User: An arginine sits a helical turn past two leucines near the end of my target, a PilZ domain-containing protein from Myxococcia. I have a 70-residue minibinder to edit against it.

Target: MPERRKTDPRAIRPEKTDRRCGDRRDSHRLPIEVEVAEGNGPFEKHQGDISIGGMFFEKPLSLPIGASVHLRFTLPGIERTLEVRGEVVEVTNVGGAFTAGTRVRFSDLDVRSELLIARYLDQNRQA

Starting binder: SIERIIDEEARKEPPGVQRYYRRYRGVWVRHIKRFYAKQGGRATDAELRREFREQLLLWGAEYAADMALQ

In silico complex, binder last:
Amino acid sequence: MPERRKTDPRAIRPEKTDRRCGDRRDSHRLPIEVEVAEGNGPFEKHQGDISIGGMFFEKPLSLPIGASVHLRFTLPGIERTLEVRGEVVEVTNVGGAFTAGTRVRFSDLDVRSELLIARYLDQNRQA
Amino acid sequence: SIERIIDEEARKEPPGVQRYYRRYRGVWVRHIKRFYAKQGGRATDAELRREFREQLLLWGAEYAADMALQ
Repeated sequence: MPERRKTDPRAIRPEKTDRRCGDRRDSHRLPIEVEVAEGNGPFEKHQGDISIGGMFFEKPLSLPIGASVHLRFTLPGIERTLEVRGEVVEVTNVGGAFTAGTRVRFSDLDVRSELLIARYLDQNRQA
Repeated sequence: SIERIIDEEARKEPPGVQRYYRRYRGVWVRHIKRFYAKQGGRATDAELRREFREQLLLWGAEYAADMALQ
């Protein structure tokens, strides 16, 4: 499932209703535009996705695993802009079947921000 | 367990707050677990309950306002 994002145009693959044995809450993701800043650099916009634990965006940064970045994004429909820190967990420069980009985990998310993200994911779980 | 401690604490709140808590329980559980880890795994039950109540008071009104936007 996670591997489809690289070219999943709309991901409307009808998953039959009963595939439920697996885990599901941590894998829920929605498309989002995110501004990313490295160190003291400017924020730059990229397309990506968000989950409860982190984000992916379509820009492979030249940073080591563990590096910190600033993330700024607005949750559609909730109209709240969040600025949080992420920690680089993977950078993909040459994708083949994968979209090039950077995956980050949220490194110290306060309760307010986490609740807003959870609400956004919950309200838009589907369509 | 941490889940049981904050579930008990949430039951002391009005029904609307309890429903709000249950809807986002995962977020609250993760927060208290992070708080416990930051205290070196040594926070007492009372300290965990206090932290939970303080954060619930601080952000509960904001979440009620967000739900009213629906």

Expert: That is the target's Arg119. All structures and binding outcomes here are computed, with no experiment behind them. The starting binder has no reliable pose, and each round edits the working design, the best so far.

User: Is the variant with Y24F and D66W a stronger binder than the start?

Expert: Yes, it is predicted to be stronger and becomes the working design. A pose emerges, with Phe24 on the binder's second helix against the target's Ala118, Arg119 and Asp122, and Trp66 on the third against Arg119 and Gln123. Either edit could be responsible.

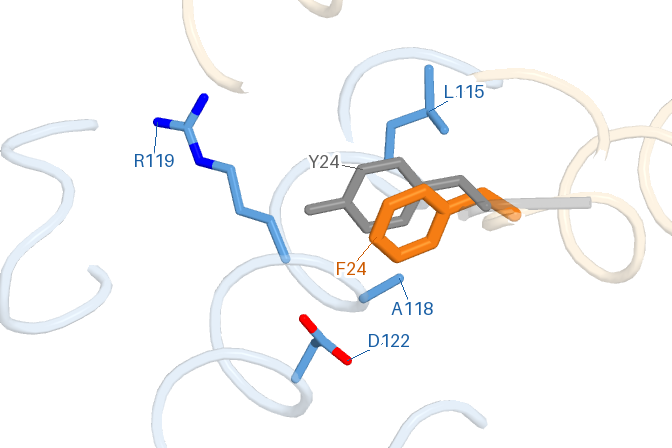
Y24F beside the target's Leu115, Ala118, Arg119 and Asp122, with the old side chain gray, the new one orange and target residues blue. In every panel, a dashed line is a polar contact in that particular model; the text counts only contacts that most of the models share.

User: Is binding gained or reduced with V27L?

Expert: Greatly reduced, in the prediction. Val27, on the second helix, rests against the target's Glu114 and Leu115. Leucine leaves no dependable pose, perhaps because it is too long for that space.

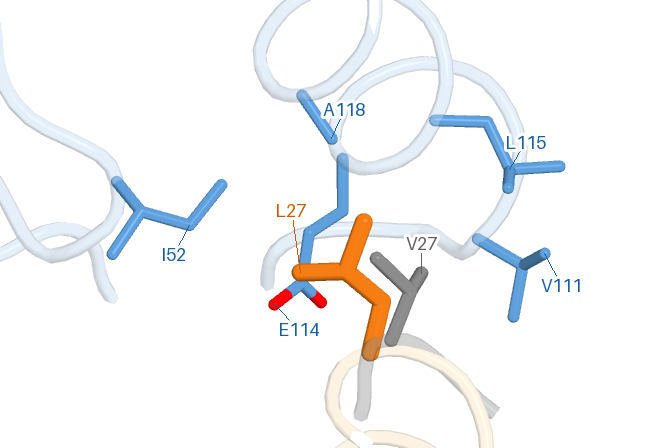
V27L overlaid on the earlier pose, near the target's Glu114 and Leu115.

User: I need to at least match the working design. Do F24A and H31R clear that bar?

Expert: No, they are predicted to fall far short, with no settled pose. Alanine removes the ring lying on the target's Ala118 and Arg119, while arginine puts a charge where the second helix's His31 meets the target's nonpolar Val111. Either could hurt.

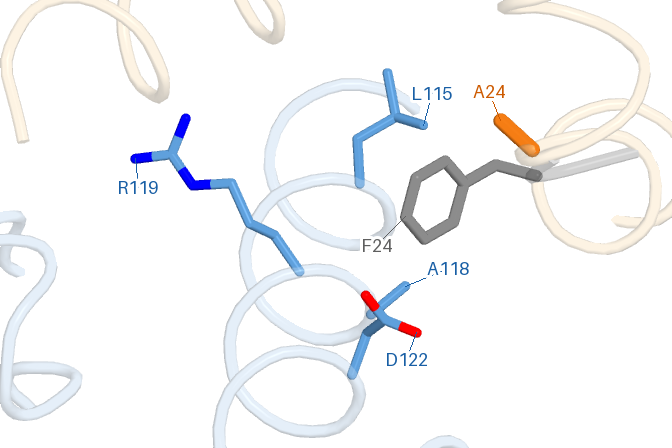
F24A overlaid on the earlier pose, near the target's Ala118 and Arg119.

User: With H31R and E62R, is binding tightened or loosened?

Expert: Much loosened, by the look of the prediction, and the pose is uncertain. Besides changing the contact with the target's Val111, this reverses the third helix's Glu62, which forms a salt bridge with the target's Arg112. Repulsion is plausible.

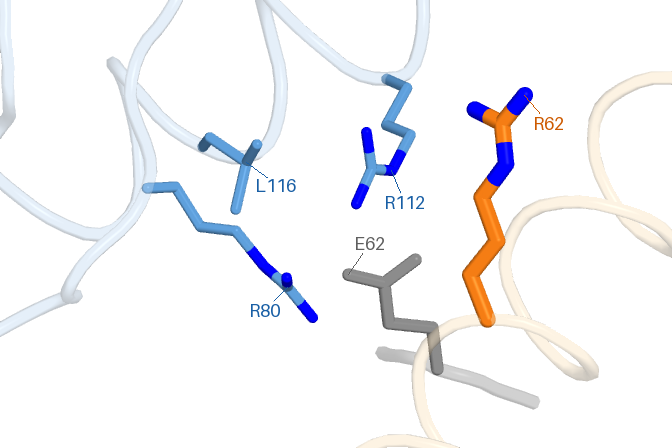
E62R overlaid on the earlier pose, near the target's Arg80 and Arg112.

User: Should W59Y with Y63L count as a gain of binding?

Expert: No, it loses predicted binding. On the third helix, Trp59 covers the target's Val111, Arg112 and Leu115, and Tyr63 grazes Leu115. The smaller replacements may cover too little, and no reliable pose remains.

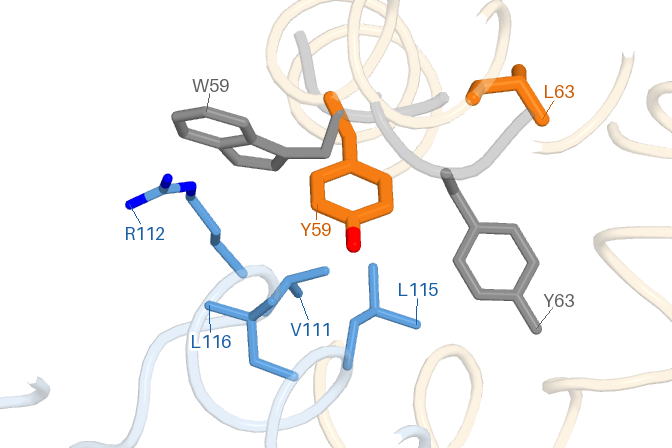
W59Y and Y63L overlaid on the earlier pose, near the target's Val111, Arg112 and Leu115.

User: Would F24Y and R34Q make the binder hold on more firmly?

Expert: No, far less firmly in the model, which finds no clear pose. Position 24 regains a hydroxyl. Glutamine also removes the charge of Arg34, a second-helix residue that pairs with the target's Glu114 and hydrogen-bonds to its Leu109 backbone. The two effects can't be separated.

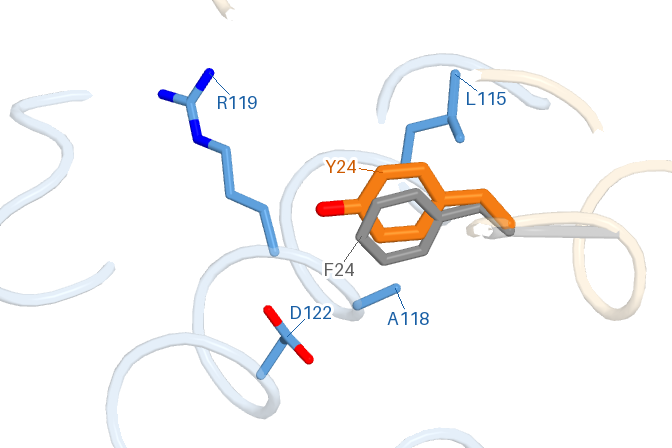
F24Y overlaid on the earlier pose, near the target's Ala118, Arg119 and Asp122.

User: Do Y20F and W66T make a stronger binder?

Expert: Yes, far stronger by prediction, and this becomes the working design. On the second helix, Tyr20 has no consistent contact, whereas Phe20 reaches the target's Leu115. Thr66 only brushes the target's Arg119, giving up tryptophan's packing. Better nonpolar contact at 20 may help, though neither edit is tested alone.

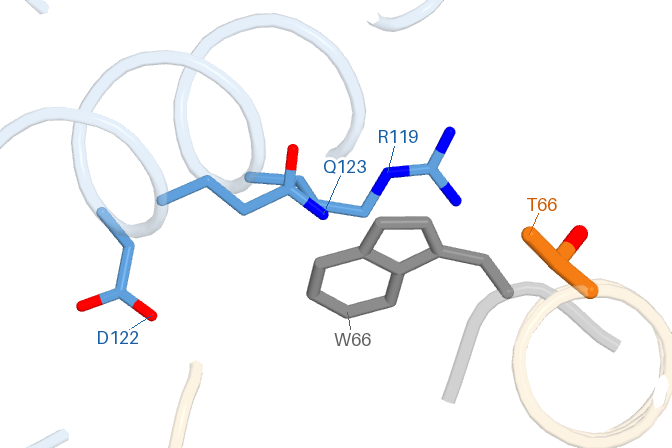
W66T beside the target's Arg119, Asp122 and Gln123.

User: Is binding gained or reduced with R22Q and F24M?

Expert: Sharply reduced, as modelled, with no trustworthy pose. The second helix's Arg22 has no lasting target contact, but Phe24 now lies across the target's Leu115, Ala118 and Arg119. Flexible methionine may replace that flat ring poorly, though R22Q could also matter.

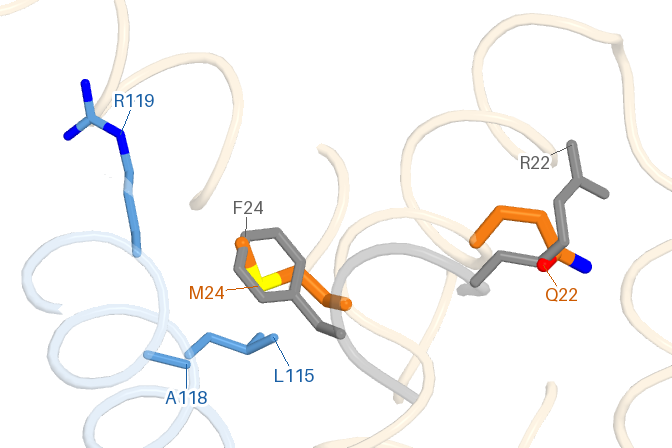
F24M and R22Q, with the target's Leu115, Ala118 and Arg119.

User: Does T66D at least match the working design?

Expert: Yes, it surpasses it in the prediction and is carried forward. Where threonine hardly reaches the target's Arg119, Asp66 packs against it and forms salt bridges with both Arg119 and Arg80. The binder's Glu62 also gains packing on Arg80, and its Met67 on Arg119. Negative charge seems to suit this basic patch.

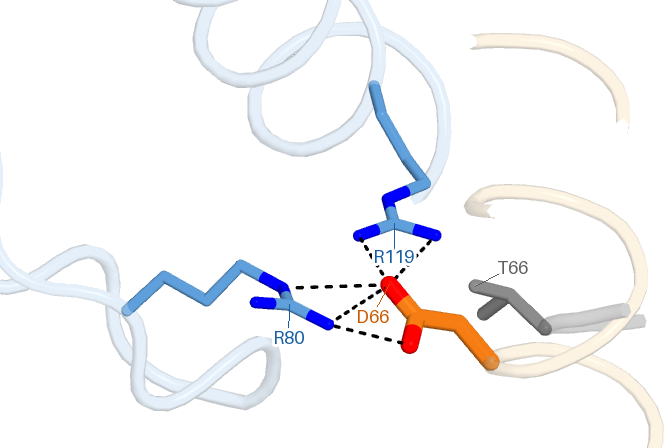
T66D beside the target's Arg80 and Arg119.

User: Do V27N and E62I tighten or loosen binding?

Expert: They loosen it greatly in the model, leaving no definite pose. Asparagine brings a polar group against the target's Leu115, and isoleucine cannot keep Glu62's salt bridges to the target's Arg80 and Arg112. Both look like mismatches.

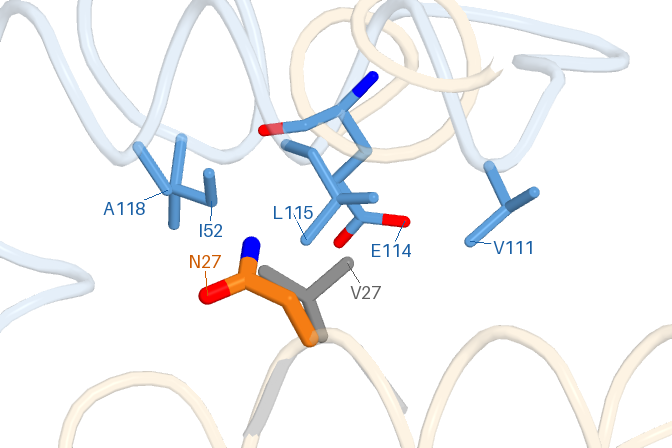
V27N overlaid on the earlier pose, near the target's Glu114 and Leu115.

User: Is Q70V a gain-of-binding edit?

Expert: No, the predicted loss is large. The binder's terminal Gln70 just grazes the target's Gln123, and valine makes no steady contact. The binder's Glu62 and Met67 also lose packing on Arg80 and Arg119. These small changes don't readily explain such a drop.

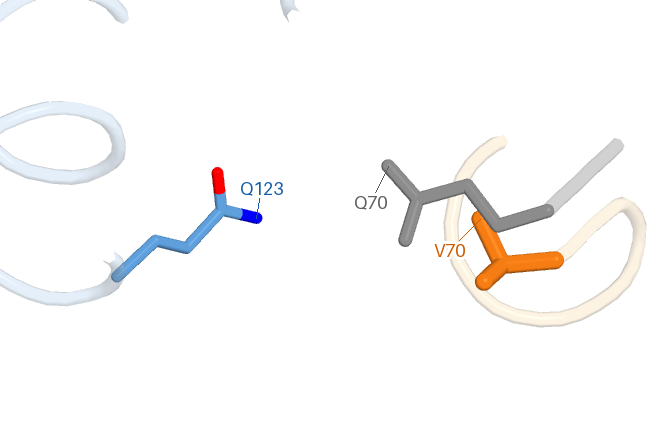
Q70V beside the target's Gln123.

User: Would E62D and D66N give a firmer hold?

Expert: No, a much weaker one is expected. Neither new residue keeps steady contact, so their salt bridges to the target's Arg80, Arg112 and Arg119 vanish, along with the binder's Met67 packing. Aspartate is probably too short at 62, and asparagine lacks the charge at 66.

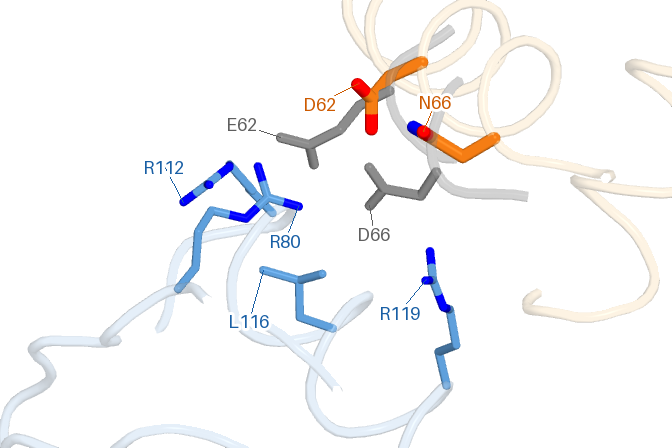
E62D and D66N beside the target's Arg80, Arg112 and Arg119.

User: Is the variant with Y63D and Q70H stronger?

Expert: No, it is predicted to be far weaker. Tyr63 lies against the target's Arg119, while Asp63 loses touch. His70 gains a backbone hydrogen bond to the target's Gln123, and the binder's Trp59 and Met67 reach Leu116 and Leu115, respectively. But its Arg34 loses the bond to Leu109 and its Glu62 leaves Arg80, suggesting a shifted, poorer fit.

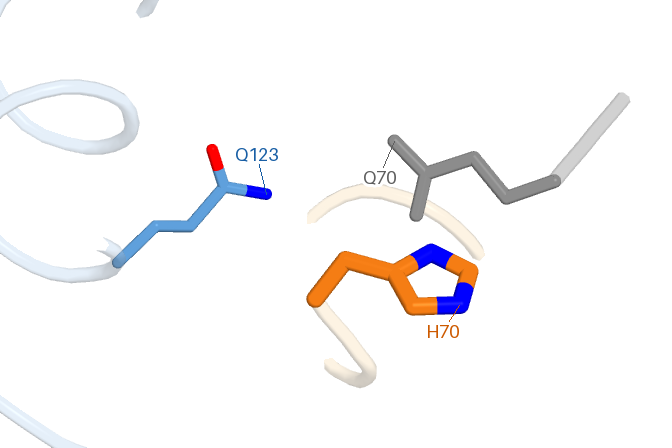
Q70H beside the target's Gln123, with the old binder overlaid on the new pose.

User: Is binding gained or reduced with R23I and E62P?

Expert: Heavily reduced, the prediction says, and the pose is unresolved. Isoleucine removes the salt bridge from the second helix's Arg23 to the target's Asp122. Proline removes Glu62's bridges and may kink the third helix.

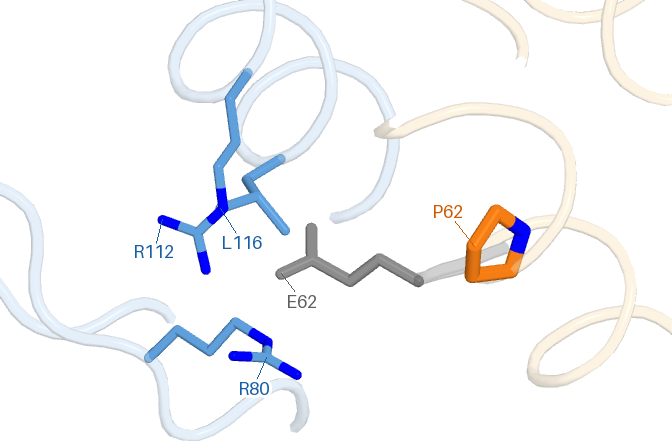
E62P overlaid on the earlier pose, near the target's Arg80 and Arg112.

User: Do F24H and D66E keep up with the working design?

Expert: No, they fall far short in the model. His24 keeps the target's Leu115 and Ala118 but loses Arg119, and Glu66 bridges to Arg119 but not Arg80. The binder's Arg23 loses its bridge to Asp122, and its Glu62 no longer packs on Arg80. A smaller, more polar ring may fit this patch badly.

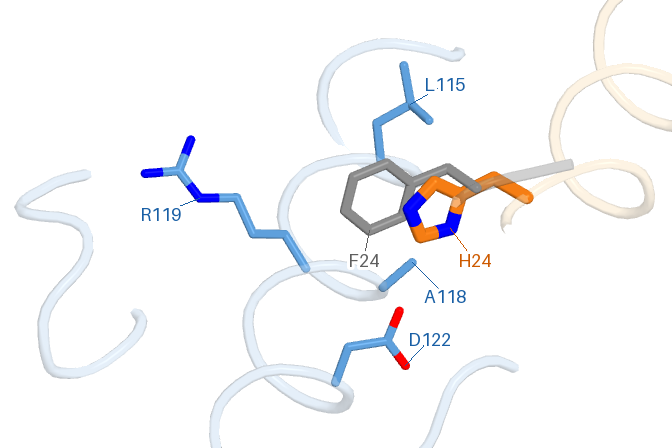
F24H beside the target's Leu115, Ala118, Arg119 and Asp122.

User: With R30E and D66V, is binding tightened or loosened?

Expert: Much loosened, going by the prediction, with no convincing pose. The second helix's Arg30 pairs with the target's Glu114, which glutamate would probably repel. Val66 offers no charge to the target's Arg80 and Arg119.

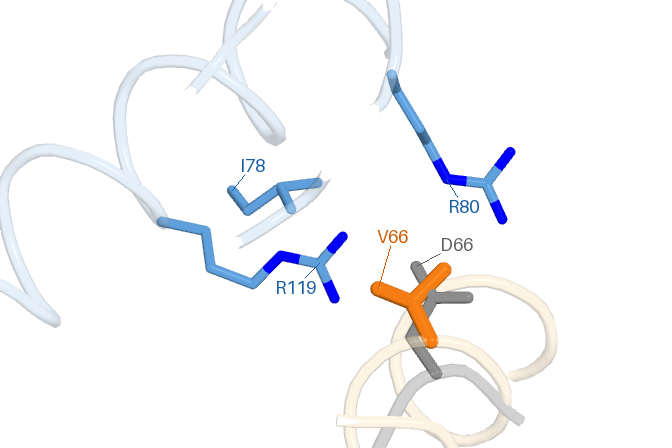
D66V overlaid on the earlier pose, near the target's Arg80 and Arg119.

User: Should R34G with E62F be considered a gain?

Expert: No, it is a large predicted loss, without a secure pose. Glycine drops Arg34's links to the target's Leu109 and Glu114 and may loosen the helix. Phe62 cannot form salt bridges with the target's Arg80 and Arg112.

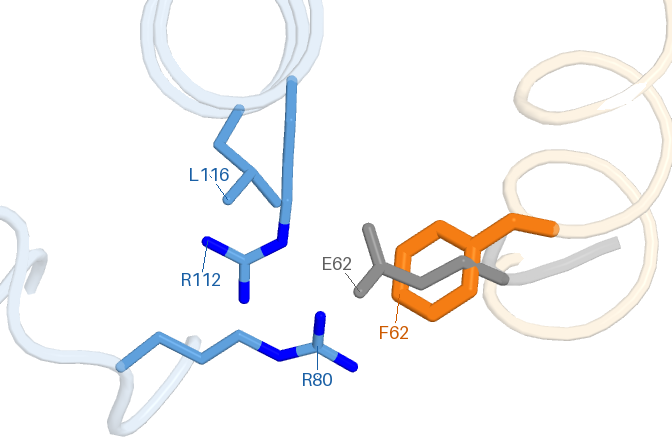
E62F beside the target's Arg80, Arg112 and Leu116.

User: Would D66E alone hold the target more firmly?

Expert: No, about as firmly, by prediction, so the working design keeps Asp66. Glu66 retains salt bridges to the target's Arg80 and Arg119, though packing at 62 and 66 thins. Charge seems to matter more than length here, which points to histidine as the main problem in the F24H and D66E pair.

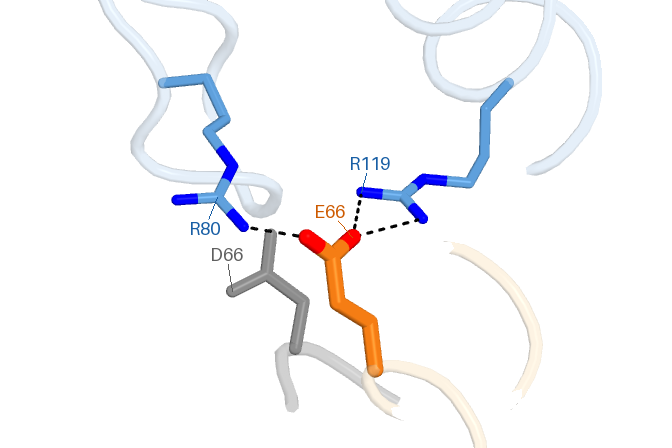
D66E beside the target's Arg80 and Arg119.

User: Which design comes out best, and what does this target want?

Expert: The T66D round gives the best, with a confidently modelled interface and far better predicted binding than the start. Position 66 returns to its original aspartate, so the net edits are just Y20F and Y24F.

Final binder: SIERIIDEEARKEPPGVQRFYRRFRGVWVRHIKRFYAKQGGRATDAELRREFREQLLLWGAEYAADMALQ

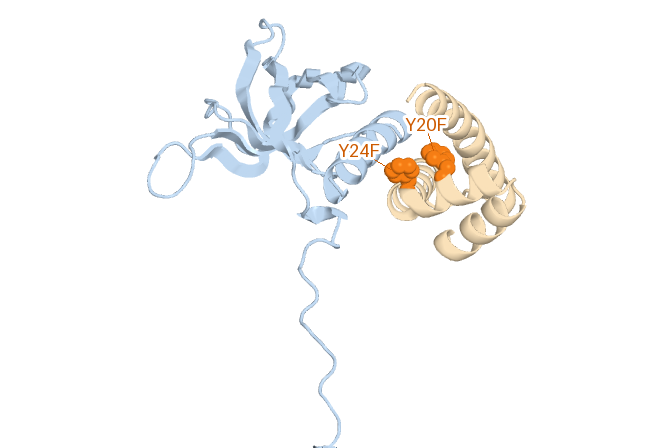
The whole final complex, with the target pale blue, the binder pale orange and side chains that differ from the start as orange spheres.

The predictions favor nonpolar cover for the target's Val111, Leu115 and Ala118. The binder supplies it with phenylalanines at 20 and 24, a compact Val27, Trp28 and Trp59, helped by His31 and Gln55, while Tyr63 and Met67 lie against the target's Arg119.

Around that core, they favor complementary charge. The binder's Arg23 meets the target's Asp122, Arg30 and Arg34 meet Glu114, and Lys38 meets Asp108. Glutamate at 62 and either acid at 66 answer the target's Arg80, Arg112 and Arg119.

They disfavor leucine at 27 and valine at 70. Mostly on the evidence of paired edits, they also argue against replacing Phe24, shrinking the third helix's aromatics, shortening Glu62, or removing or reversing the paired charges.